# Mutating an antibody Fv against BamE

The target is outer membrane protein assembly factor BamE, from Pseudomonadaceae.

Target sequence: MVIVGQQDDGCGNLLTSSEKRQAIIRKEVRSGMSRADVENSLGKPDRVTASNGQQRYHYKEKRKGGSSRQVSFDEAGCVKK

Starting Fv, with each chain numbered sequentially: VH: QVQLQESGPGLVKPSETLSLTCTVSGFSVNRYDVHWVRQAPGKGLEWLGVILPGANTFYNTPFTSRLTISVDTSKNQFSLKLSSVTAADTAVYYCARSRLTPFDHWGQGTLVTVSS VL: EIVLTQSPDFQSVTPKEKVTITCRASQSVDKNLHWYQQKPDQSPKLLIKHASTLESGIPSRFSGSGSGTDFTLTINSLEAEDAATYYCQQGVILPWTFGQGTKLEIK

Modelled complex:
Amino acid sequence: MVIVGQQDDGCGNLLTSSEKRQAIIRKEVRSGMSRADVENSLGKPDRVTASNGQQRYHYKEKRKGGSSRQVSFDEAGCVKK
Amino acid sequence: QVQLQESGPGLVKPSETLSLTCTVSGFSVNRYDVHWVRQAPGKGLEWLGVILPGANTFYNTPFTSRLTISVDTSKNQFSLKLSSVTAADTAVYYCARSRLTPFDHWGQGTLVTVSS
Amino acid sequence: EIVLTQSPDFQSVTPKEKVTITCRASQSVDKNLHWYQQKPDQSPKLLIKHASTLESGIPSRFSGSGSGTDFTLTINSLEAEDAATYYCQQGVILPWTFGQGTKLEIK
Repeated sequence: MVIVGQQDDGCGNLLTSSEKRQAIIRKEVRSGMSRADVENSLGKPDRVTASNGQQRYHYKEKRKGGSSRQVSFDEAGCVKK
Repeated sequence: QVQLQESGPGLVKPSETLSLTCTVSGFSVNRYDVHWVRQAPGKGLEWLGVILPGANTFYNTPFTSRLTISVDTSKNQFSLKLSSVTAADTAVYYCARSRLTPFDHWGQGTLVTVSS
Repeated sequence: EIVLTQSPDFQSVTPKEKVTITCRASQSVDKNLHWYQQKPDQSPKLLIKHASTLESGIPSRFSGSGSGTDFTLTINSLEAEDAATYYCQQGVILPWTFGQGTKLEIK
């Protein structure tokens, strides 16, 4: 029986659907998440940059007391280890 | 062999929706970004937006309210819809792929004329 | 948004001459500057990536240089088939942007 959700995620399927859902619920970013997974976890980035063949998402804090975040992707578009 | 090919109606009436398809082959839609770029007659290139693996999109600022880019991975087809068109939307429309940048393969382009 | 300004807008050139086209960015793009060639009635074609790396299949008479804000595309011995419009494009900050283009014609 083929389980739905076993399609190529572009990042080597390093995370299961359950692990991705857990990260999304906790607003975490884990190695092996795709750019789509990061957007599902943190939302759309405020700015996207690229350097040395790798993209970076920038999230600016919009509330007092919060912090900004950056998420870096490798050449395949996957969160770095 | 990497190929991209645009198709769709060449004539669209003002206020209607421009709708184009980009059919791709020779690469995995799960590993590359697909961009739409247009060129008004006699003018330069204008980046419209991108769709990533996983179907997330980023649109150029002037188009955020009118542009939709989507994908049907089972058909290797990307779609562009631009609503509420005017004569200013007359252009040759290209799809192109990238890993990040640059755009290493382009379709042949398709001319869309917006006219009454 | 990063604005790319090319010079010249237009140049009429003689075969076998050296041609230089410039691209100036409104802020640093490091080496994330790419060059495309568009021949009449054709789609753009990638020539040079990351400022100076020649794309596979592109003749060695084409070269690129620069970093930061100032970039140059050079054609060392122009051929008739090089009549085209040339565009620079930055790949450092979304939205991706192109220069306005430089049209080369053969005398």

All structures and effects described here are computed, not measured by experiment.

## 1. Heavy L52D

Problem: Heavy L52, in CDR-H2, lies against target R35. What happens if it becomes aspartate?

Solution: Heavy L52D gives a large predicted loss. The mutant cannot be placed reliably on the target, so its contacts are unknown. An acid beside an arginine looks attractive, but it probably cannot replace the nonpolar surface of leucine, and target E39 is also nearby. The starting design remains the incumbent, the best so far.

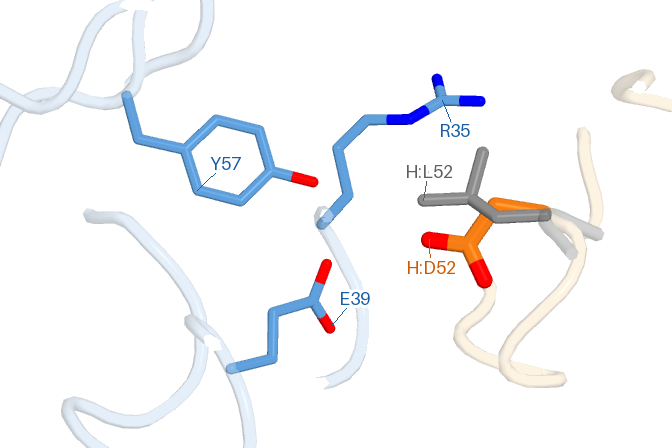
Heavy L52D with target R35, E39 and Y57, showing the old side chain in gray, the new one in orange and target residues in blue. In every panel, a dashed line is a polar contact in that particular model; the text counts only contacts that most of the models share.

## 2. Heavy N56L

Problem: How does leucine fare in place of heavy N56, also in CDR-H2?

Solution: The predicted loss from heavy N56L is large. The asparagine rests against target A36 and E39 and hydrogen bonds to E39, while the mutant has no dependable pose. Leucine is similar in size but its side chain cannot donate a hydrogen bond, which may be the cost.

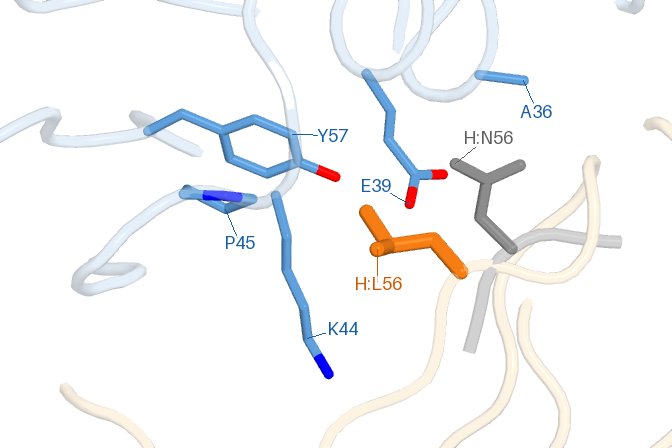
Heavy N56L with target A36, E39, K44, P45 and Y57.

## 3. Light I93Y

Problem: Light I93, in CDR-L3, only grazes target R47, V48 and T49. What does a tyrosine do here?

Solution: Light I93Y brings a large predicted loss. No trustworthy arrangement of the complex emerges. Both neighboring light residues hydrogen bond to the backbone of a target strand, and a bulky ring between them may disturb that pairing.

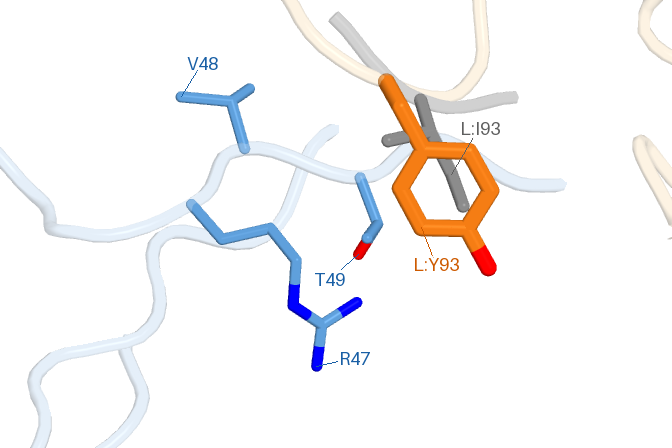
Light I93Y beside target R47, V48 and T49.

## 4. Light I93Q

Problem: What about glutamine at the same light position?

Solution: Light I93Q is predicted to be about neutral. Where isoleucine made only glancing contact, glutamine hydrogen bonds to target R47 and lies against target T49. A flexible side chain seems to fit more easily than a ring, though the new bond may only repay the cost of taking polar groups out of water. The mutation is not kept.

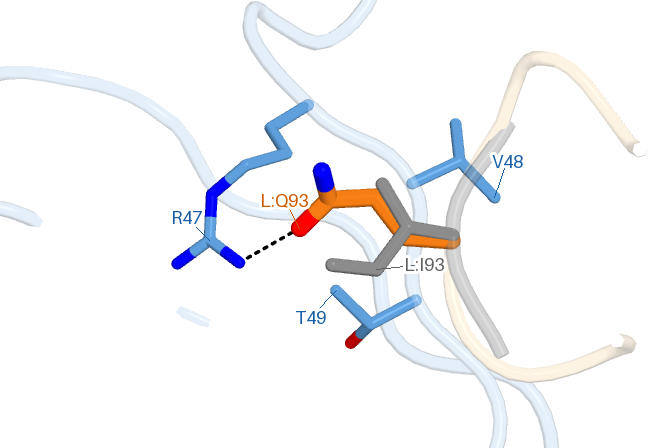
Light I93Q beside target R47, V48 and T49.

## 5. Light V29I + V92T

Problem: Light V29 in CDR-L1 becomes isoleucine, and light V92 in CDR-L3 becomes threonine. What is their joint effect?

Solution: Light V29I + V92T yields a predicted gain and becomes the incumbent. Light position 29 has no lasting target contact before or after, and light T92 keeps the valine's main-chain hydrogen bond with target A50. The new contact is elsewhere, a hydrogen bond from light N32 to the backbone of target A50. The pair may adjust how the two loops sit, but neither mutation can be credited alone.

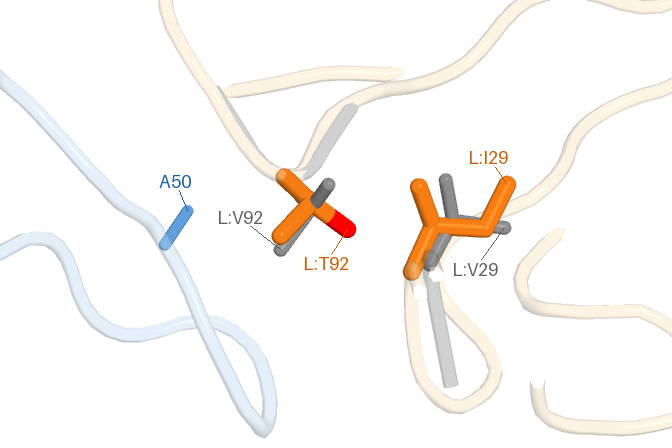
Light V29I + V92T with target A50.

## 6. Light S52T

Problem: Does adding a methyl group to light S52, in CDR-L2, matter?

Solution: Light S52T leaves the prediction essentially unchanged. Neither serine nor threonine stays in contact with the target, so this conservative swap probably has little to act on. The incumbent stays.

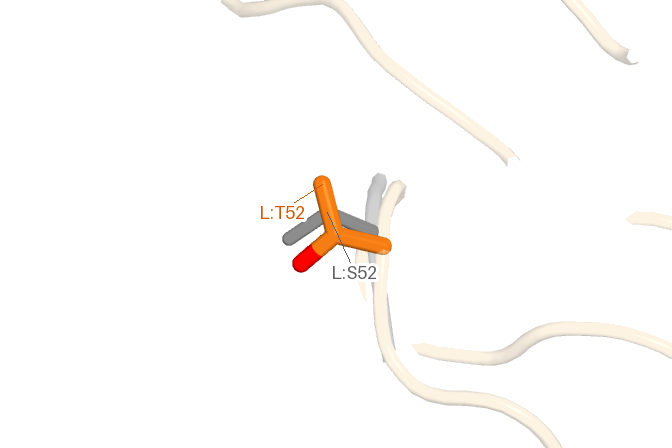
Light S52T, with no target residue near enough to draw.

## 7. Heavy R31K + L52R

Problem: What follows from lysine at heavy R31 in CDR-H1, together with arginine at heavy L52?

Solution: Heavy R31K + L52R suffers a large predicted loss. Heavy K31 still touches target G10 but lacks the arginine's salt bridge to target D8. Heavy R52 lies against target R35 as leucine did, now bringing two positive charges together. Heavy N56 also shifts its packing from target A36 and E39 to K44. The missing bridge and the repulsion are both plausible causes, and this mutant does not separate them.

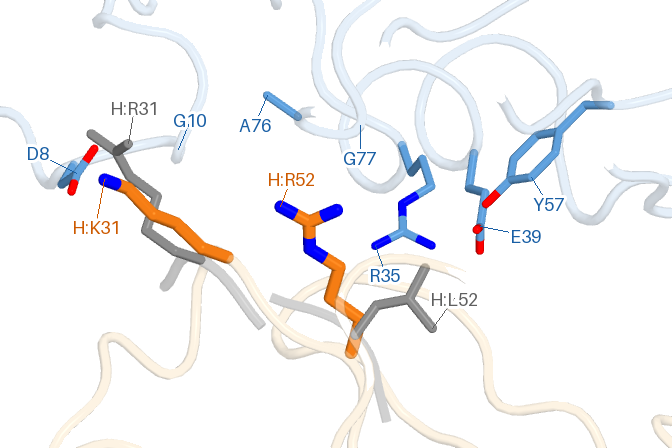
Heavy R31K + L52R with target residues including D8, G10, R35 and E39.

## 8. Heavy P53L + F58Y

Problem: In CDR-H2, heavy P53 becomes leucine and heavy F58 becomes tyrosine. How does the design respond?

Solution: A large predicted loss follows from heavy P53L + F58Y. In the incumbent, the proline brushes target R35 and A36, and the phenylalanine sits on target P45, V48 and Y57. The mutant's placement is too uncertain to read contacts from. Removing proline may loosen the loop, or the added hydroxyl may suit that largely nonpolar patch poorly.

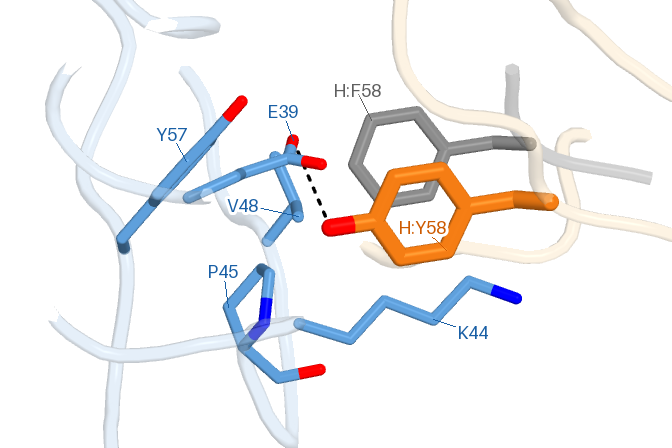
Heavy F58Y with target E39, K44, P45, V48 and Y57.

## 9. Heavy T57D + F58V

Problem: What if heavy T57 in CDR-H2 becomes aspartate while its neighbor F58 becomes valine?

Solution: Heavy T57D + F58V comes out as a large predicted loss. The incumbent's threonine uses its backbone to hydrogen bond to target K44, and the mutant offers no reliable pose for comparison. Valine probably covers less of the target patch around P45 and V48 than the ring does, and aspartate adds a charge not far from target E39. Either could contribute.

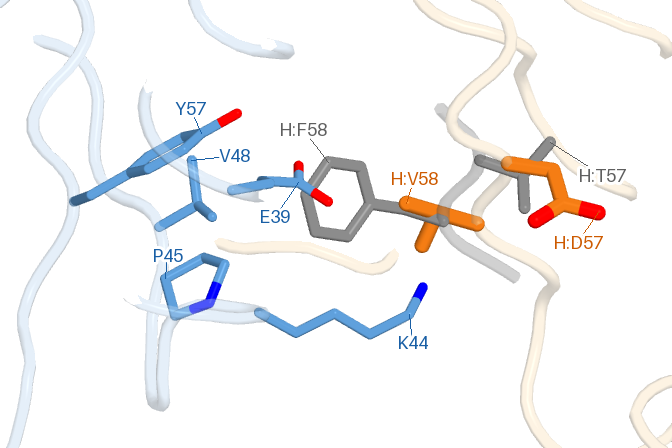
Heavy T57D + F58V with target E39, K44, P45, V48 and Y57.

## 10. Heavy P53Y + N56G

Problem: One CDR-H2 side chain grows, heavy P53 to tyrosine, and another disappears, heavy N56 to glycine. What is the balance?

Solution: For heavy P53Y + N56G, the balance is a large predicted loss. Heavy Y53 does more than proline did, leaning on target R35 and hydrogen bonding to the backbone of target A76 and G77. Heavy R31 also gains a bond to the backbone of target G10. Heavy G56, however, scarcely reaches target E39. Giving up the asparagine's bond and packing, or making the loop more flexible, may outweigh the added contacts.

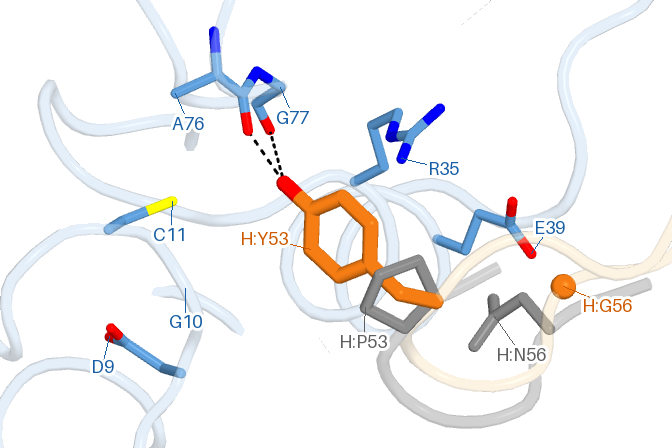
Heavy P53Y + N56G with target residues including G10, R35, E39, A76 and G77.

## 11. Heavy F58E

Problem: What is the effect of changing heavy F58 alone, to glutamate?

Solution: Heavy F58E produces a large predicted loss. The ring's contacts with target P45, V48 and Y57 vanish, and the new carboxylate sits near the like charge of target E39. Light I93 gains contact with target R47, evidently without compensating. Heavy position 58 appears to need a nonpolar ring, which also fits the tyrosine and valine mutants.

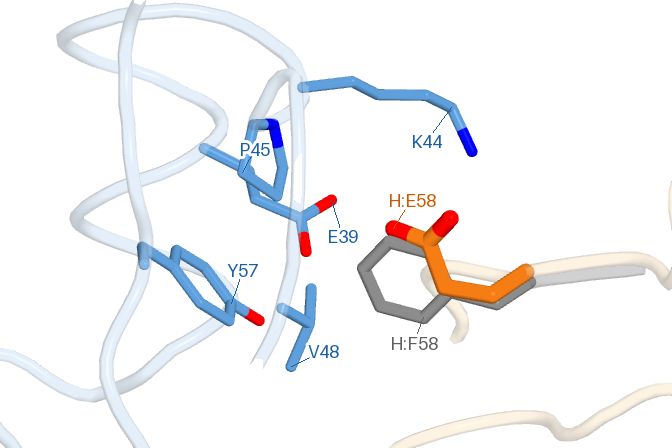
Heavy F58E with target E39, K44, P45, V48 and Y57.

## 12. Heavy V29Q

Problem: Heavy V29, in CDR-H1, makes no persistent contact with the target. What does glutamine do there?

Solution: Heavy V29Q delivers a large predicted gain and joins the two light mutations in the incumbent. The glutamine has no persistent target contact either, but CDR-H2 sits differently. Heavy L52 moves from target R35 onto E39 and P45, heavy P53 settles against target R35, and heavy N56 stops packing against target A36 and E39. An indirect effect on the neighboring loop is plausible, though the contacts do not show how it arises.

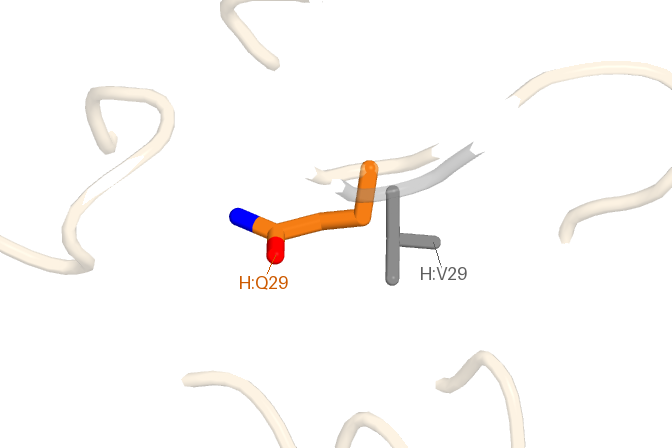
Heavy V29Q, with the old binder laid onto the new pose and no target residue near enough to draw.

## 13. Heavy A55G

Problem: What comes of removing the methyl group of heavy A55, in CDR-H2?

Solution: Heavy A55G shows no clear predicted gain or loss. Alanine only skims target E39, whereas glycine hydrogen bonds to it through the backbone. Glycine's extra flexibility may offset that bond. The incumbent keeps alanine.

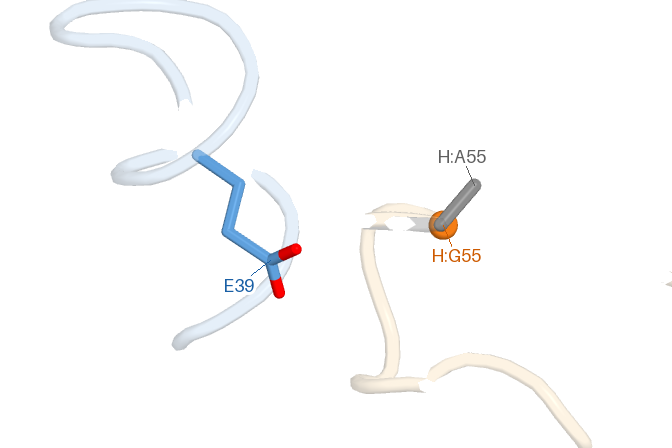
Heavy A55G beside target E39.

## 14. Heavy L52V + light L94F

Problem: Two leucines change, heavy L52 to valine and light L94 in CDR-L3 to phenylalanine. How does the mutant compare?

Solution: Heavy L52V + light L94F shows a large predicted loss. Light F94 preserves both the main-chain hydrogen bond and the packing with target V48. Heavy V52 touches target R35 instead of E39 and P45, heavy P53 leaves target R35, and heavy G54 and N56 lose their backbone bonds to target E39. CDR-H2 thus returns toward its earlier arrangement. That casts suspicion on the valine, although the phenylalanine is not tested alone.

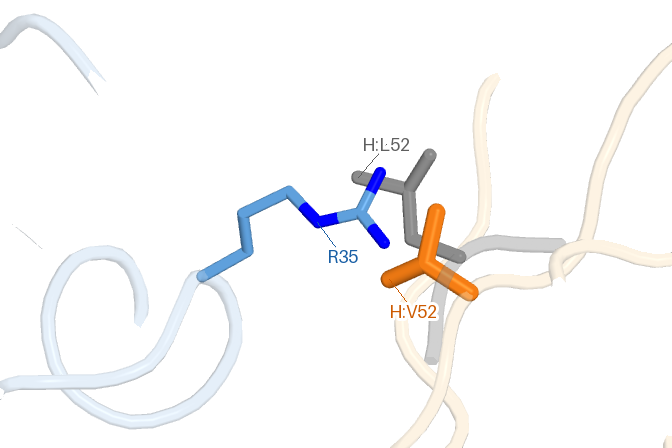
Heavy L52V beside target R35, with the old binder laid onto the new pose.

## 15. Heavy T101V

Problem: Valine has nearly the shape of threonine. What happens when it replaces heavy T101 in CDR-H3?

Solution: The result of heavy T101V is a predicted loss. Threonine makes faint contact with target A50, and valine makes faint contact with target Q55, which does not explain the difference. The hydroxyl may help support the loop.

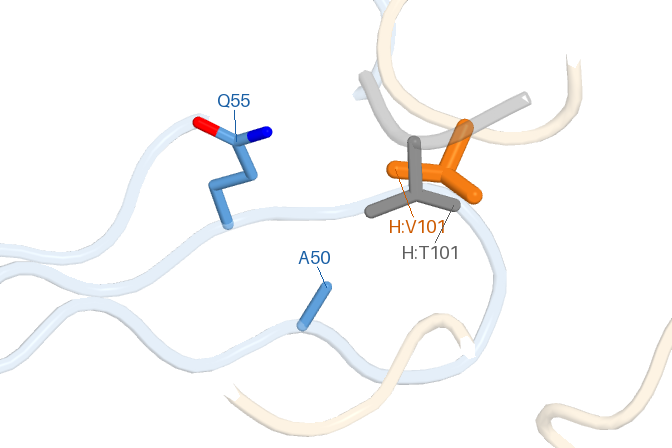
Heavy T101V with target A50 and Q55.

## 16. Heavy L52F

Problem: How does a larger nonpolar side chain, phenylalanine, fare at heavy L52?

Solution: Heavy L52F causes a large predicted loss. Like valine, the ring lies against target R35 instead of E39 and P45. Heavy P53 again loses its packing with target R35, and the backbone bonds from heavy G54 and N56 to target E39 go too. Being nonpolar seems insufficient here, and leucine's particular shape probably lets the loop seat closely.

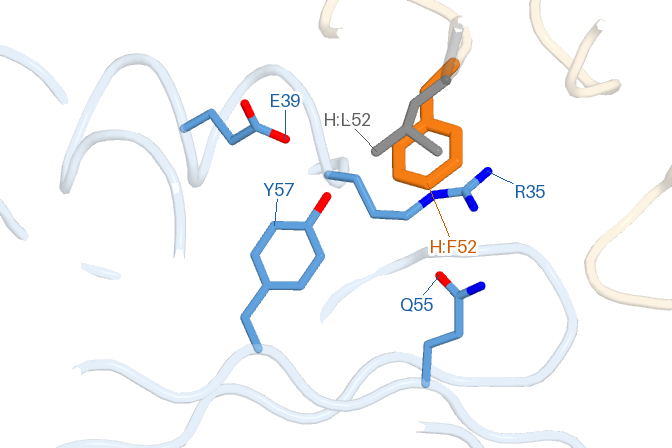
Heavy L52F with target R35, E39, Q55 and Y57, the old binder laid onto the new pose.

## 17. Heavy R31K + N56L

Problem: What do lysine at heavy R31 and leucine at heavy N56 do together in the present incumbent?

Solution: Heavy R31K + N56L incurs a large predicted loss. In the incumbent, heavy R31 forms a salt bridge with target D8, touches G10 and makes a backbone hydrogen bond to R35. Heavy N56 bonds to target E39 through both side chain and backbone, and rests on target K44. The mutant has no credible pose to inspect. Heavy N56L was already costly alone in the starting design, so it may be enough here, while the lysine's share is unknown.

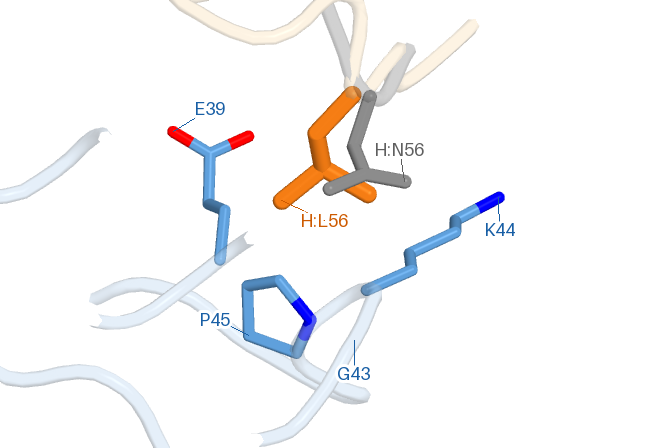
Heavy N56L with target E39, G43, K44 and P45, the mutant laid onto the earlier design's pose.

## The resulting design and what BamE favors

The best design overall carries heavy V29Q and light V29I + V92T. It shows a large predicted gain over the start, and its interface is modelled with confidence.

Final sequence: VH: QVQLQESGPGLVKPSETLSLTCTVSGFSQNRYDVHWVRQAPGKGLEWLGVILPGANTFYNTPFTSRLTISVDTSKNQFSLKLSSVTAADTAVYYCARSRLTPFDHWGQGTLVTVSS VL: EIVLTQSPDFQSVTPKEKVTITCRASQSIDKNLHWYQQKPDQSPKLLIKHASTLESGIPSRFSGSGSGTDFTLTINSLEAEDAATYYCQQGTILPWTFGQGTKLEIK

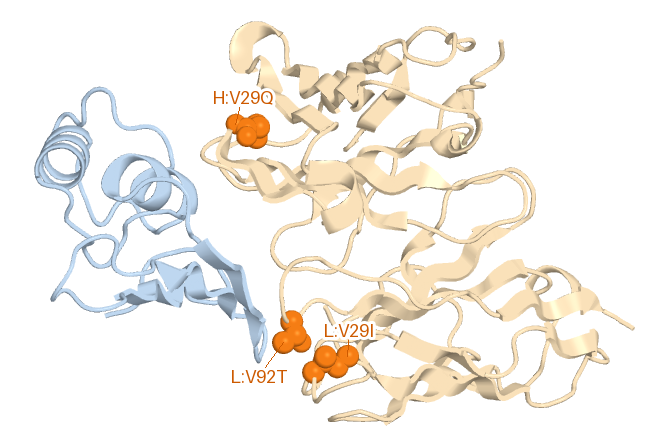
The whole final complex, with the target in pale blue, the binder in pale orange and side chains that differ from the start as orange spheres.

The predictions favor a closely fitted CDR-H2 over target R35, A36, E39, K44, P45 and V48. They prefer leucine at heavy 52, a hydrogen-bonding asparagine at heavy 56 facing target E39, and phenylalanine at heavy 58 on the patch around target P45 and V48. Heavy P53 adds packing, and heavy G54 and T57 add backbone hydrogen bonds.

Beside this loop, the favored design pairs opposite charges: heavy R31 with target D8, and heavy D33 with target R35, although no mutant isolates either bridge. In CDR-H3, heavy L100 lies on target Q55, and threonine is preferred to valine at heavy 101. Light T92 and L94 pair their backbones with target A50 and V48, supported by light N32. Between them, light 93 accepts isoleucine or glutamine.

The predictions argue against a charge or a change of size at heavy 52, removing the amide at heavy 56, an acid at heavy 58 and tyrosine at light 93. An extra hydrogen bond does not by itself promise stronger predicted binding. The predicted gains come from keeping the main contact side chains and changing residues that appear to position the loops: glutamine at heavy 29, and isoleucine at light 29 together with threonine at light 92.